The target is an HTH deoR-type domain-containing protein from Bacillota. The site is a patch where the end of a helix lies beside strands and loops, with hydrophobic side chains bordered by polar and charged ones. All structures and binding effects described here are computed, and none has been measured.

Target sequence: MKKERIEEIAELLDKRGKLTLEQLDEHFPNVSQMTIRRDLLQLEQEGRVIRVRGGAMSVKEVQKVSGETYTRKIASQTDEKITIAQKAASLVEENSSIFMDGGTTALYLAKELPDIDIHVFTNGLAVAIELAKKKNMKVTMLGGQVMPENLSTSSPSAKMYFENTNFELAIISASAFTPEDGFSCGSQVEADLLILARKKARSVYMMLDSSKIGKIMPYTFAHLDDINVLITDNNFPPELKAKFAQENIVVM

Starting binder sequence: SKREERLERLRERLRFTKVKLRVAKYEYKKAINADSPEEKIQEIRRRIAYVSKEVQKLIKEIAKAQ

Predicted starting complex, target first:
């Protein structure tokens, strides 16, 4: 009975990706929530689920999404990323100090930016290469161990540099977004870096293509009240625009 | 000091209002390039005018507070 229930929970999570404690209670009405929490703890110890606020996520589903190569990410959502990059480039002013993350959308932005007098700090290798081609830009590459899935640095040494740096603007991206869970990514080290970057910036612009809406990754690094501008594509849901407007966020 | 706190709040508001202006100008340019309906273009133009006045008001308030 216990072994069959635990296996059933794991299979249900693997099919659905994420389940709330409420949804698990509904599926197992004759089992106490304490027992379900205990089962989730055992599955987490076995490396099969990740417990999150209010529920659990399938490790298999998180690994499937997080395991995308940088090359595959660059080639996905191409039109959306070009649109976002054009919008973001229009907001960058000369004589600014800017942090740009290492995501593939940031690479499209690096390609779209005109050759203007700004100082860009980045942890992205490909981003730094593109920006360094521009004669009027100063580019500071944050060092550390390279993470191959994003071609970016996300080590303690990169975080130490951030603690002593301030930005006028942070332009960052997320792997997933819901209104309830905020902006999230699949790496705790990446999330910690992005939290530091947004806290060191006077303004925060979030780049998010619409395919990321309704998804959740394990590590939230920002909520609506942490950003000033959302830069998105033409498929952004109108009802979400209203929610962002209520939070005094400009949506492009 | 109280003066410095007020100046910082005003400067933050100015930064945010300038962002709104740049977004509206971008939307105007895209609407022109897409041959959007005149009603939409006029709506964006009115928004630019409104936000531009707010920027000027904040610049004057900052100058007075210095």

The 66-residue binder meets the site with its first helix. Binder R15 and F16 lie toward target R202 and N248, binder K20 and V23 rest on target V250, and binder R22 and Y26 reach the stretch from target K87 to E93. Each trial mutates the incumbent, the best design so far.

Trial 1 makes V19A, Y26F, E39A and E43S. Binder V19 grazes target Y205 and V229, Y26 lies against target K87, S90 and M252, and the two glutamates, on the second helix, have no stable contact. Introducing these mutations sharply lowers the predicted affinity. The variant cannot be placed reliably on the target. Losing the tyrosine hydroxyl or shrinking the valine could each loosen the fit, but their effects are not separable.

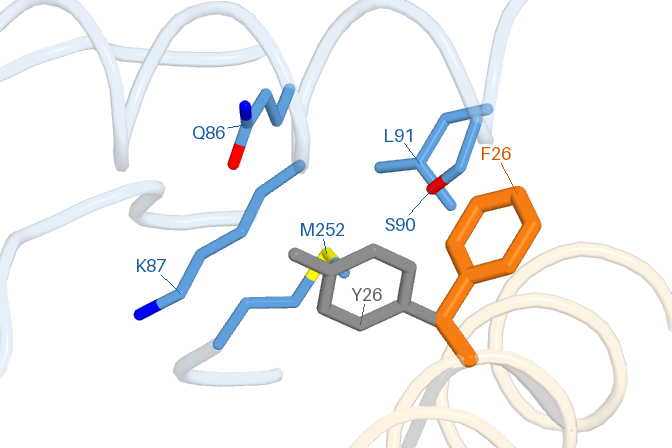
Y26F, overlaid on the earlier pose, near target K87, S90 and M252, with the old side chain gray, the new one orange and target residues blue. Each close-up shows one of several predicted models, with close polar atoms joined by dashes; the text follows the consensus of the predictions, so the two can differ.

Trial 2 pairs R6L with V23I. Binder R6 has no lasting contact, while V23 sits on target V250 and M252. With the binder so modified, its computed affinity holds about steady. L6 also stays clear of the target, and I23 rests on M252 without the V250 contact. This hydrophobic spot seems to have room for an extra methylene, and the incumbent stays.

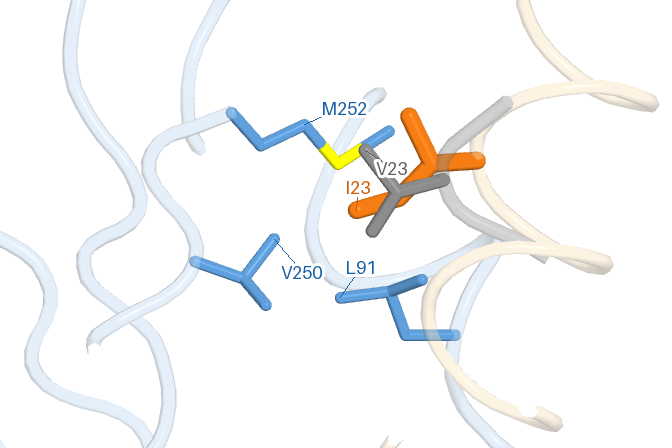
V23I with target L91, V250 and M252.

Trial 3 combines R15K, F16L, V19T and Y26R. Binder R15 lies against the like-charged target R202, F16 covers target N248 and V250, V19 brushes Y205 and V229, and Y26 meets K87, S90 and M252. Were the binder to take these on, the expected result would be a large loss of binding. No dependable pose emerges. Threonine brings polarity to a nonpolar spot and arginine brings positive charge toward target K87, either of which may contribute.

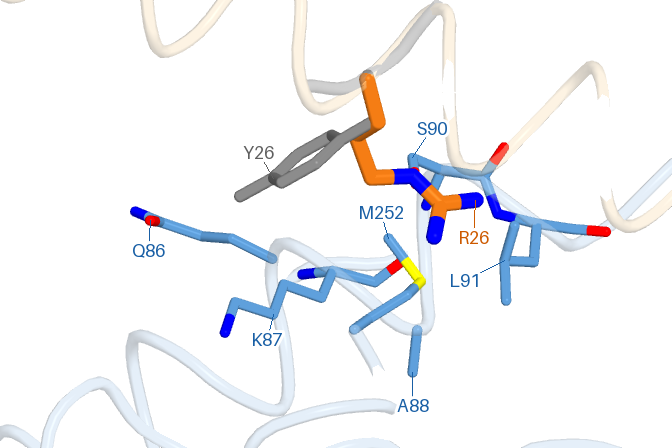
Y26R, overlaid on the earlier pose, near target K87, S90 and M252.

Trial 4 makes F16R and V23I, replacing the binder's ring on target N248 and V250 and its valine on V250 and M252. Predicted affinity improves on the incumbent's, and both mutations carry forward. R16 only grazes N248, and I23 sits on M252. Binder R22 gains a hydrogen bond to the backbone of target V92 but loses its salt bridge with E93. Since V23I made little difference alongside R6L, F16R is the likelier contributor, perhaps because arginine suits this polar edge, though it is never tested alone.

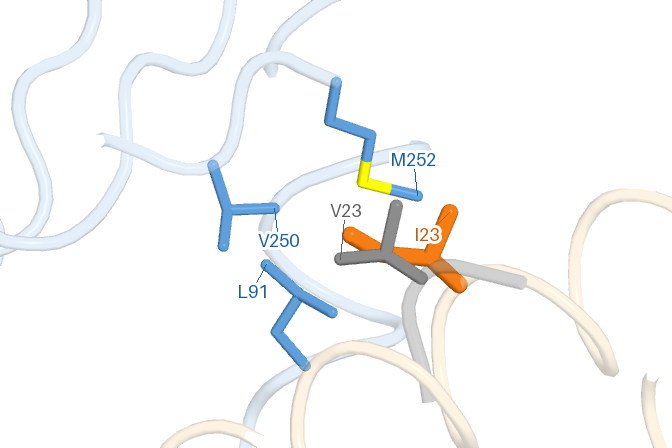
V23I, here made alongside F16R, with target L91, V250 and M252.

Trial 5 makes E8M and I23R. Binder E8 has no stable contact, and I23 rests on target M252. With these mutations, the binder's modelled hold loosens greatly. The variant has no well-defined position on the target. I23R is the stronger suspect, since it puts a long, charged side chain on a hydrophobic surface that accepts valine or isoleucine.

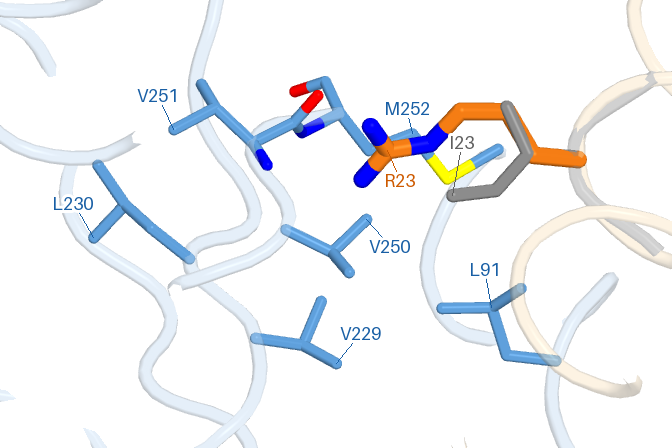
I23R, overlaid on the earlier pose, near target L91, V250 and M252.

Trial 6 brings E8G, E12P, R15Y and Y26L. Binder E8 is free of the target, E12 just reaches target N228, R15 lies on R202, and Y26 on K87, S90 and M252. Introducing this set lowers the expected affinity steeply. The binding geometry becomes uncertain. Glycine and proline both tend to destabilize a helix, so the damage may lie in the binder's fold as well as in the replaced contact residues.

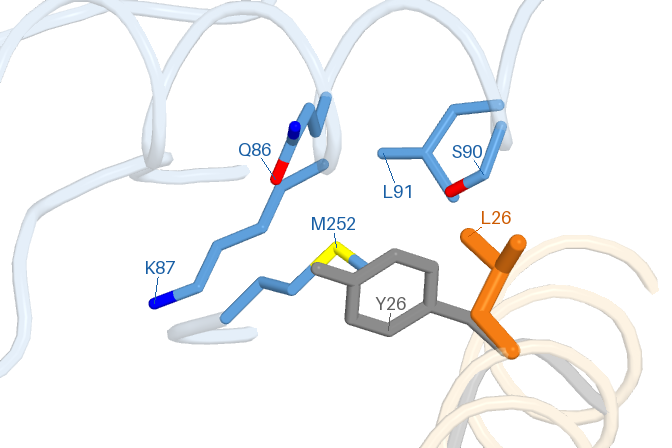
Y26L, overlaid on the earlier pose, near target K87, S90 and M252.

Trial 7 makes E8Y, R15K, R16L and V19L. Binder E8 makes no steady contact, R15 rests on target R202, R16 grazes N248, and V19 lightly touches L91, Y205, V229 and V250. Modified this way, the binder's predicted affinity falls a long way. Y8 remains out of contact, K15 only brushes R202 and S203, and L16 skims V250, while L19 settles against L91, V229 and V250. Fuller packing at position 19 does not rescue the set. Leucine may shift the helix, or the lost arginines may matter more.

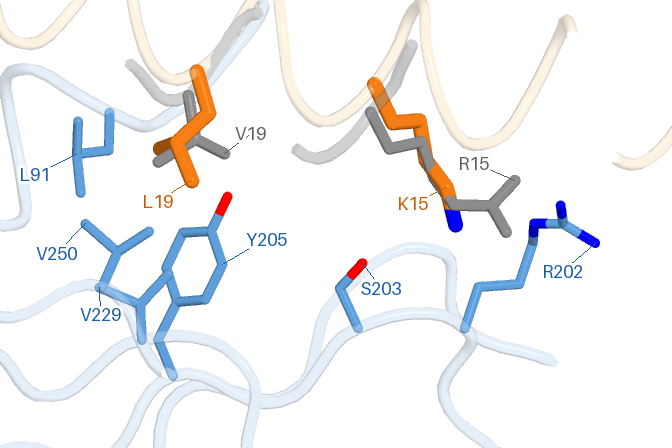
V19L and R15K with target L91, R202, S203, V229 and V250.

Trial 8 pairs I23L with Y26P. Both old binder residues touch target M252, and the tyrosine also meets K87 and S90. Were the binder to adopt the pair, a severe loss of binding would be expected. No trustworthy pose is found. Proline removes the aromatic ring and a backbone hydrogen bond within the helix, which plausibly masks whatever leucine does at position 23.

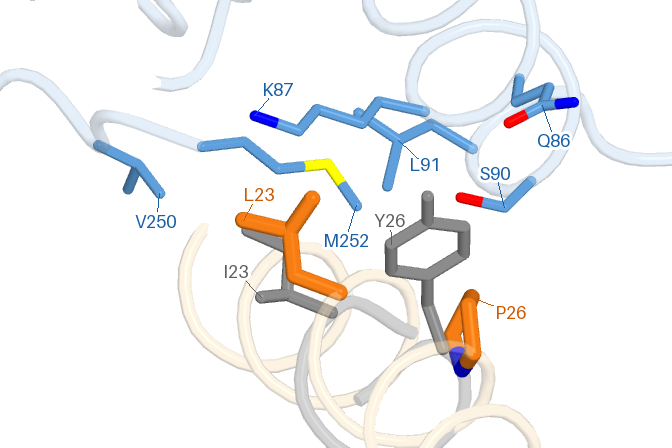
Y26P and I23L, overlaid on the earlier pose, near target K87, S90, V250 and M252.

Trial 9 makes R22Q and Y26D. Binder R22 lies along target L91 and E93 and hydrogen-bonds to the V92 backbone, while Y26 covers K87, S90 and M252. Computed affinity shows a large decline from the incumbent's. The variant's placement is unresolved. Glutamine lacks arginine's reach and its charge beside E93, and aspartate offers little surface to M252, so both contacts probably suffer.

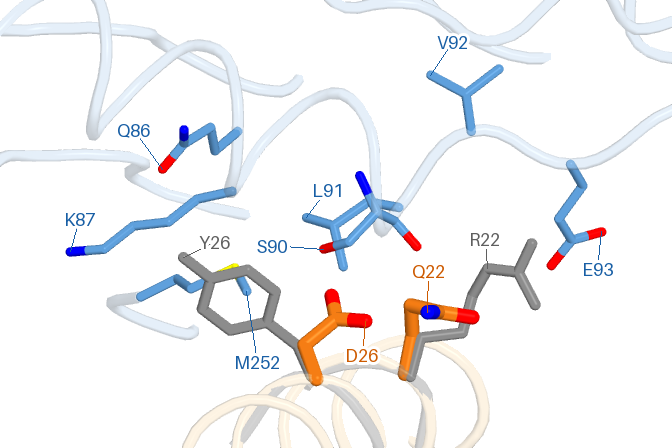
Y26D and R22Q, overlaid on the earlier pose, near target K87, S90, V92, E93 and M252.

Trial 10 makes R15H and K20T. Binder R15 sits against target R202, and K20 now only grazes V250. With the pair, the binder's predicted grip slackens drastically. There is no reliable pose to inspect. Relieving the like-charge pairing with R202 is evidently not enough. Both replacements are shorter, and threonine is less suited to a helix, which may explain the loss.

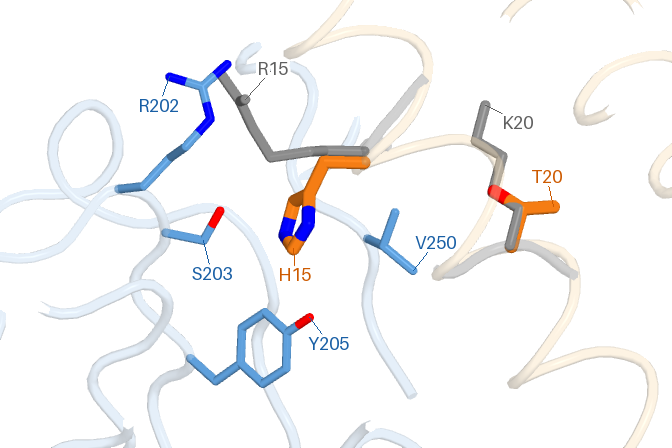
R15H and K20T with target R202, S203, Y205 and V250.

Trial 11 combines R13M on the binder's first helix with R46G, V51F and K64A on its second. None of the old residues is in steady contact with the target. Introducing them raises the predicted affinity, and all four join the incumbent. The new residues make no steady contact either, so the interface does not explain the gain. An effect on how the binder's helices pack together is possible, but no single mutation can be credited.

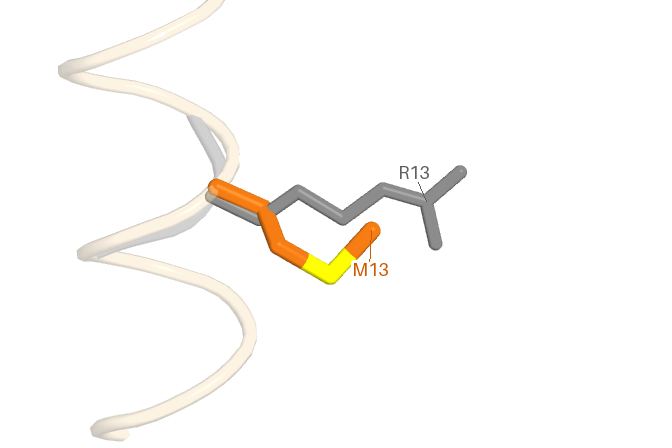
R13M, with no target residue close enough to draw.

Trial 12 makes E8R, R22V, Y26I and K30E. Binder E8 now brushes target R202, and R22 lies on L91 and E93 with a hydrogen bond to the S90 backbone. Y26 touches Q86, K87, S90 and M252, and K30 has no stable partner. So modified, the binder's modelled affinity drops heavily. Its pose is no longer dependable. Valine's side chain cannot donate the hydrogen bond and isoleucine lacks the broad ring, so this end of the interface likely loses its footing.

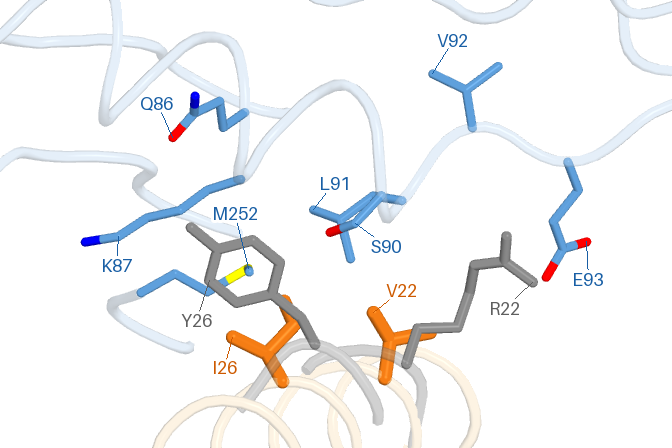
R22V and Y26I with target K87, S90, L91, E93 and M252.

Trial 13 brings E8F, R15M, K18E and Y26F. Binder E8 grazes target R202, R15 lies against it, K18 just reaches E93, and Y26 spans Q86, K87, S90 and M252. Were the binder to take these on, binding would be predicted to weaken greatly. The variant finds no convincing pose. E18 could repel target E93. Y26F also appears in trial 1, which hints that the hydroxyl matters, though other mutations accompany it both times.

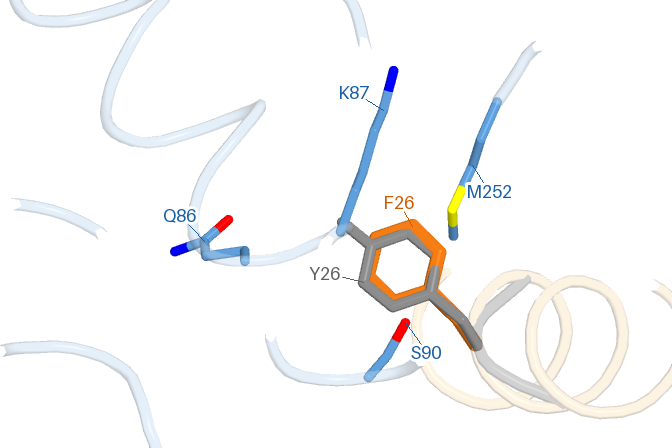
Y26F, overlaid on the earlier pose, near target Q86, K87, S90 and M252.

Trial 14 makes K20L, E27D, S36A and E39A. Binder K20 rests on target V250 in this incumbent, while E27, the loop residue S36 and E39 have no lasting contact. Expected affinity improves over the incumbent's, and all four are kept. L20 also lies on V250, the other three stay off the target, and binder R15 no longer presses on R202. Leucine is a more natural partner for valine than lysine is, a plausible reason for the gain, although K20L is not isolated.

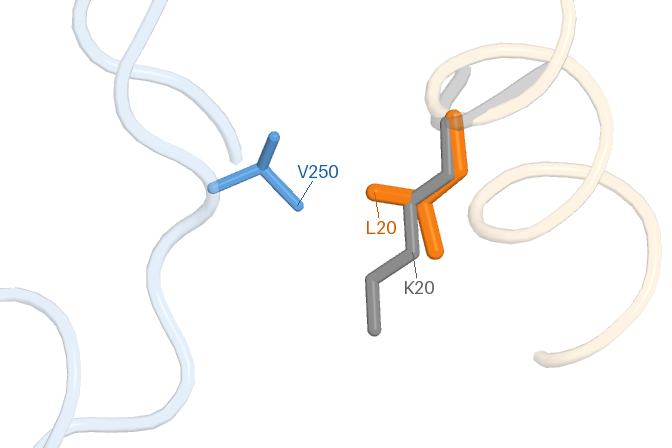
K20L with target V250.

Trial 15 pairs V19I with Y26W. Binder V19 now sits on target L91 and V229, and Y26 on K87, S90 and M252. With these mutations, the computed hold on the target loosens greatly. I19 meets Y205 and V229 but leaves L91, while W26 keeps the tyrosine's partners and adds Q86. The contacts alone do not explain so large a loss, though the bulkier side chains may nudge the helix out of its best seat.

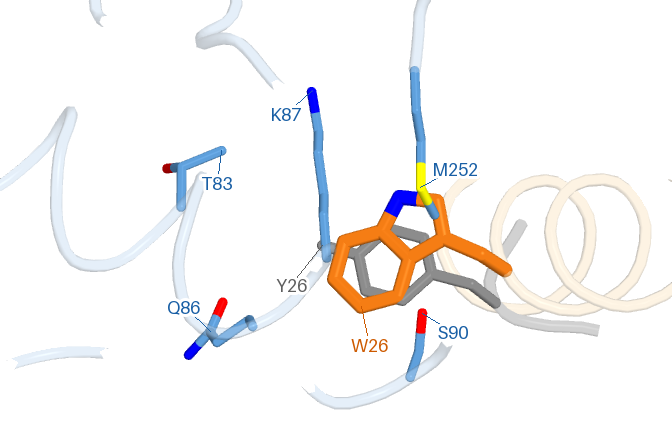
Y26W with target T83, Q86, K87, S90 and M252.

The best design overall comes from trial 14. It carries R13M, F16R, K20L, V23I, E27D, S36A, E39A, R46G, V51F and K64A, and is predicted to bind far better than the starting binder, with a confidently modelled interface.

Final binder sequence: SKREERLERLREMLRRTKVLLRIAKYDYKKAINADAPEAKIQEIRGRIAYFSKEVQKLIKEIAAAQ

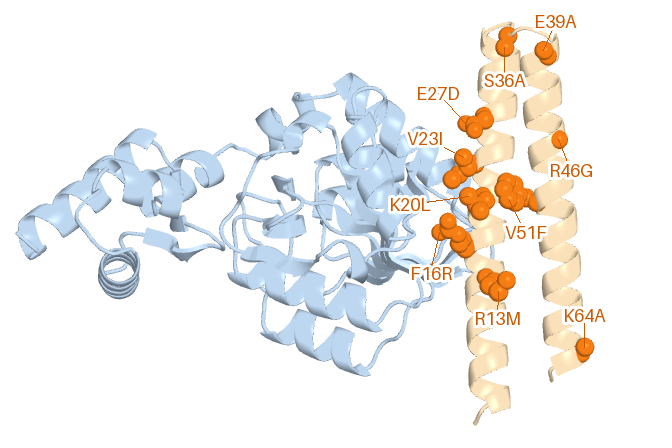
The whole final complex, with the target pale blue, the binder pale orange and side chains that differ from the start as orange spheres.

For this target, the predictions favor a helix that lays modest aliphatic side chains on the hydrophobic patch: binder V19 on target L91 and V229, L20 on V250, and I23, or about equally valine, on M252. At the polar borders they favor arginines. In the final design, binder R16 lies on target N248 and V250 and hydrogen-bonds to the N248 backbone, while R22 lies on L91 and E93 and hydrogen-bonds to the S90 backbone. Binder Y26 completes the interface against target K87, S90 and M252.

Every variant that replaces binder R15, V19, R22 or Y26 is predicted to bind far worse, so these are best kept, even R15 with its like-charged neighbor, target R202. Each of those variants carries several mutations, so no one residue is proven essential. The predictions also argue against charge at position 23, proline in the contacting helix, and enlarging side chains merely to add contact. Positions away from the interface remain worth varying, since a set of mutations there improves predicted binding without touching the target.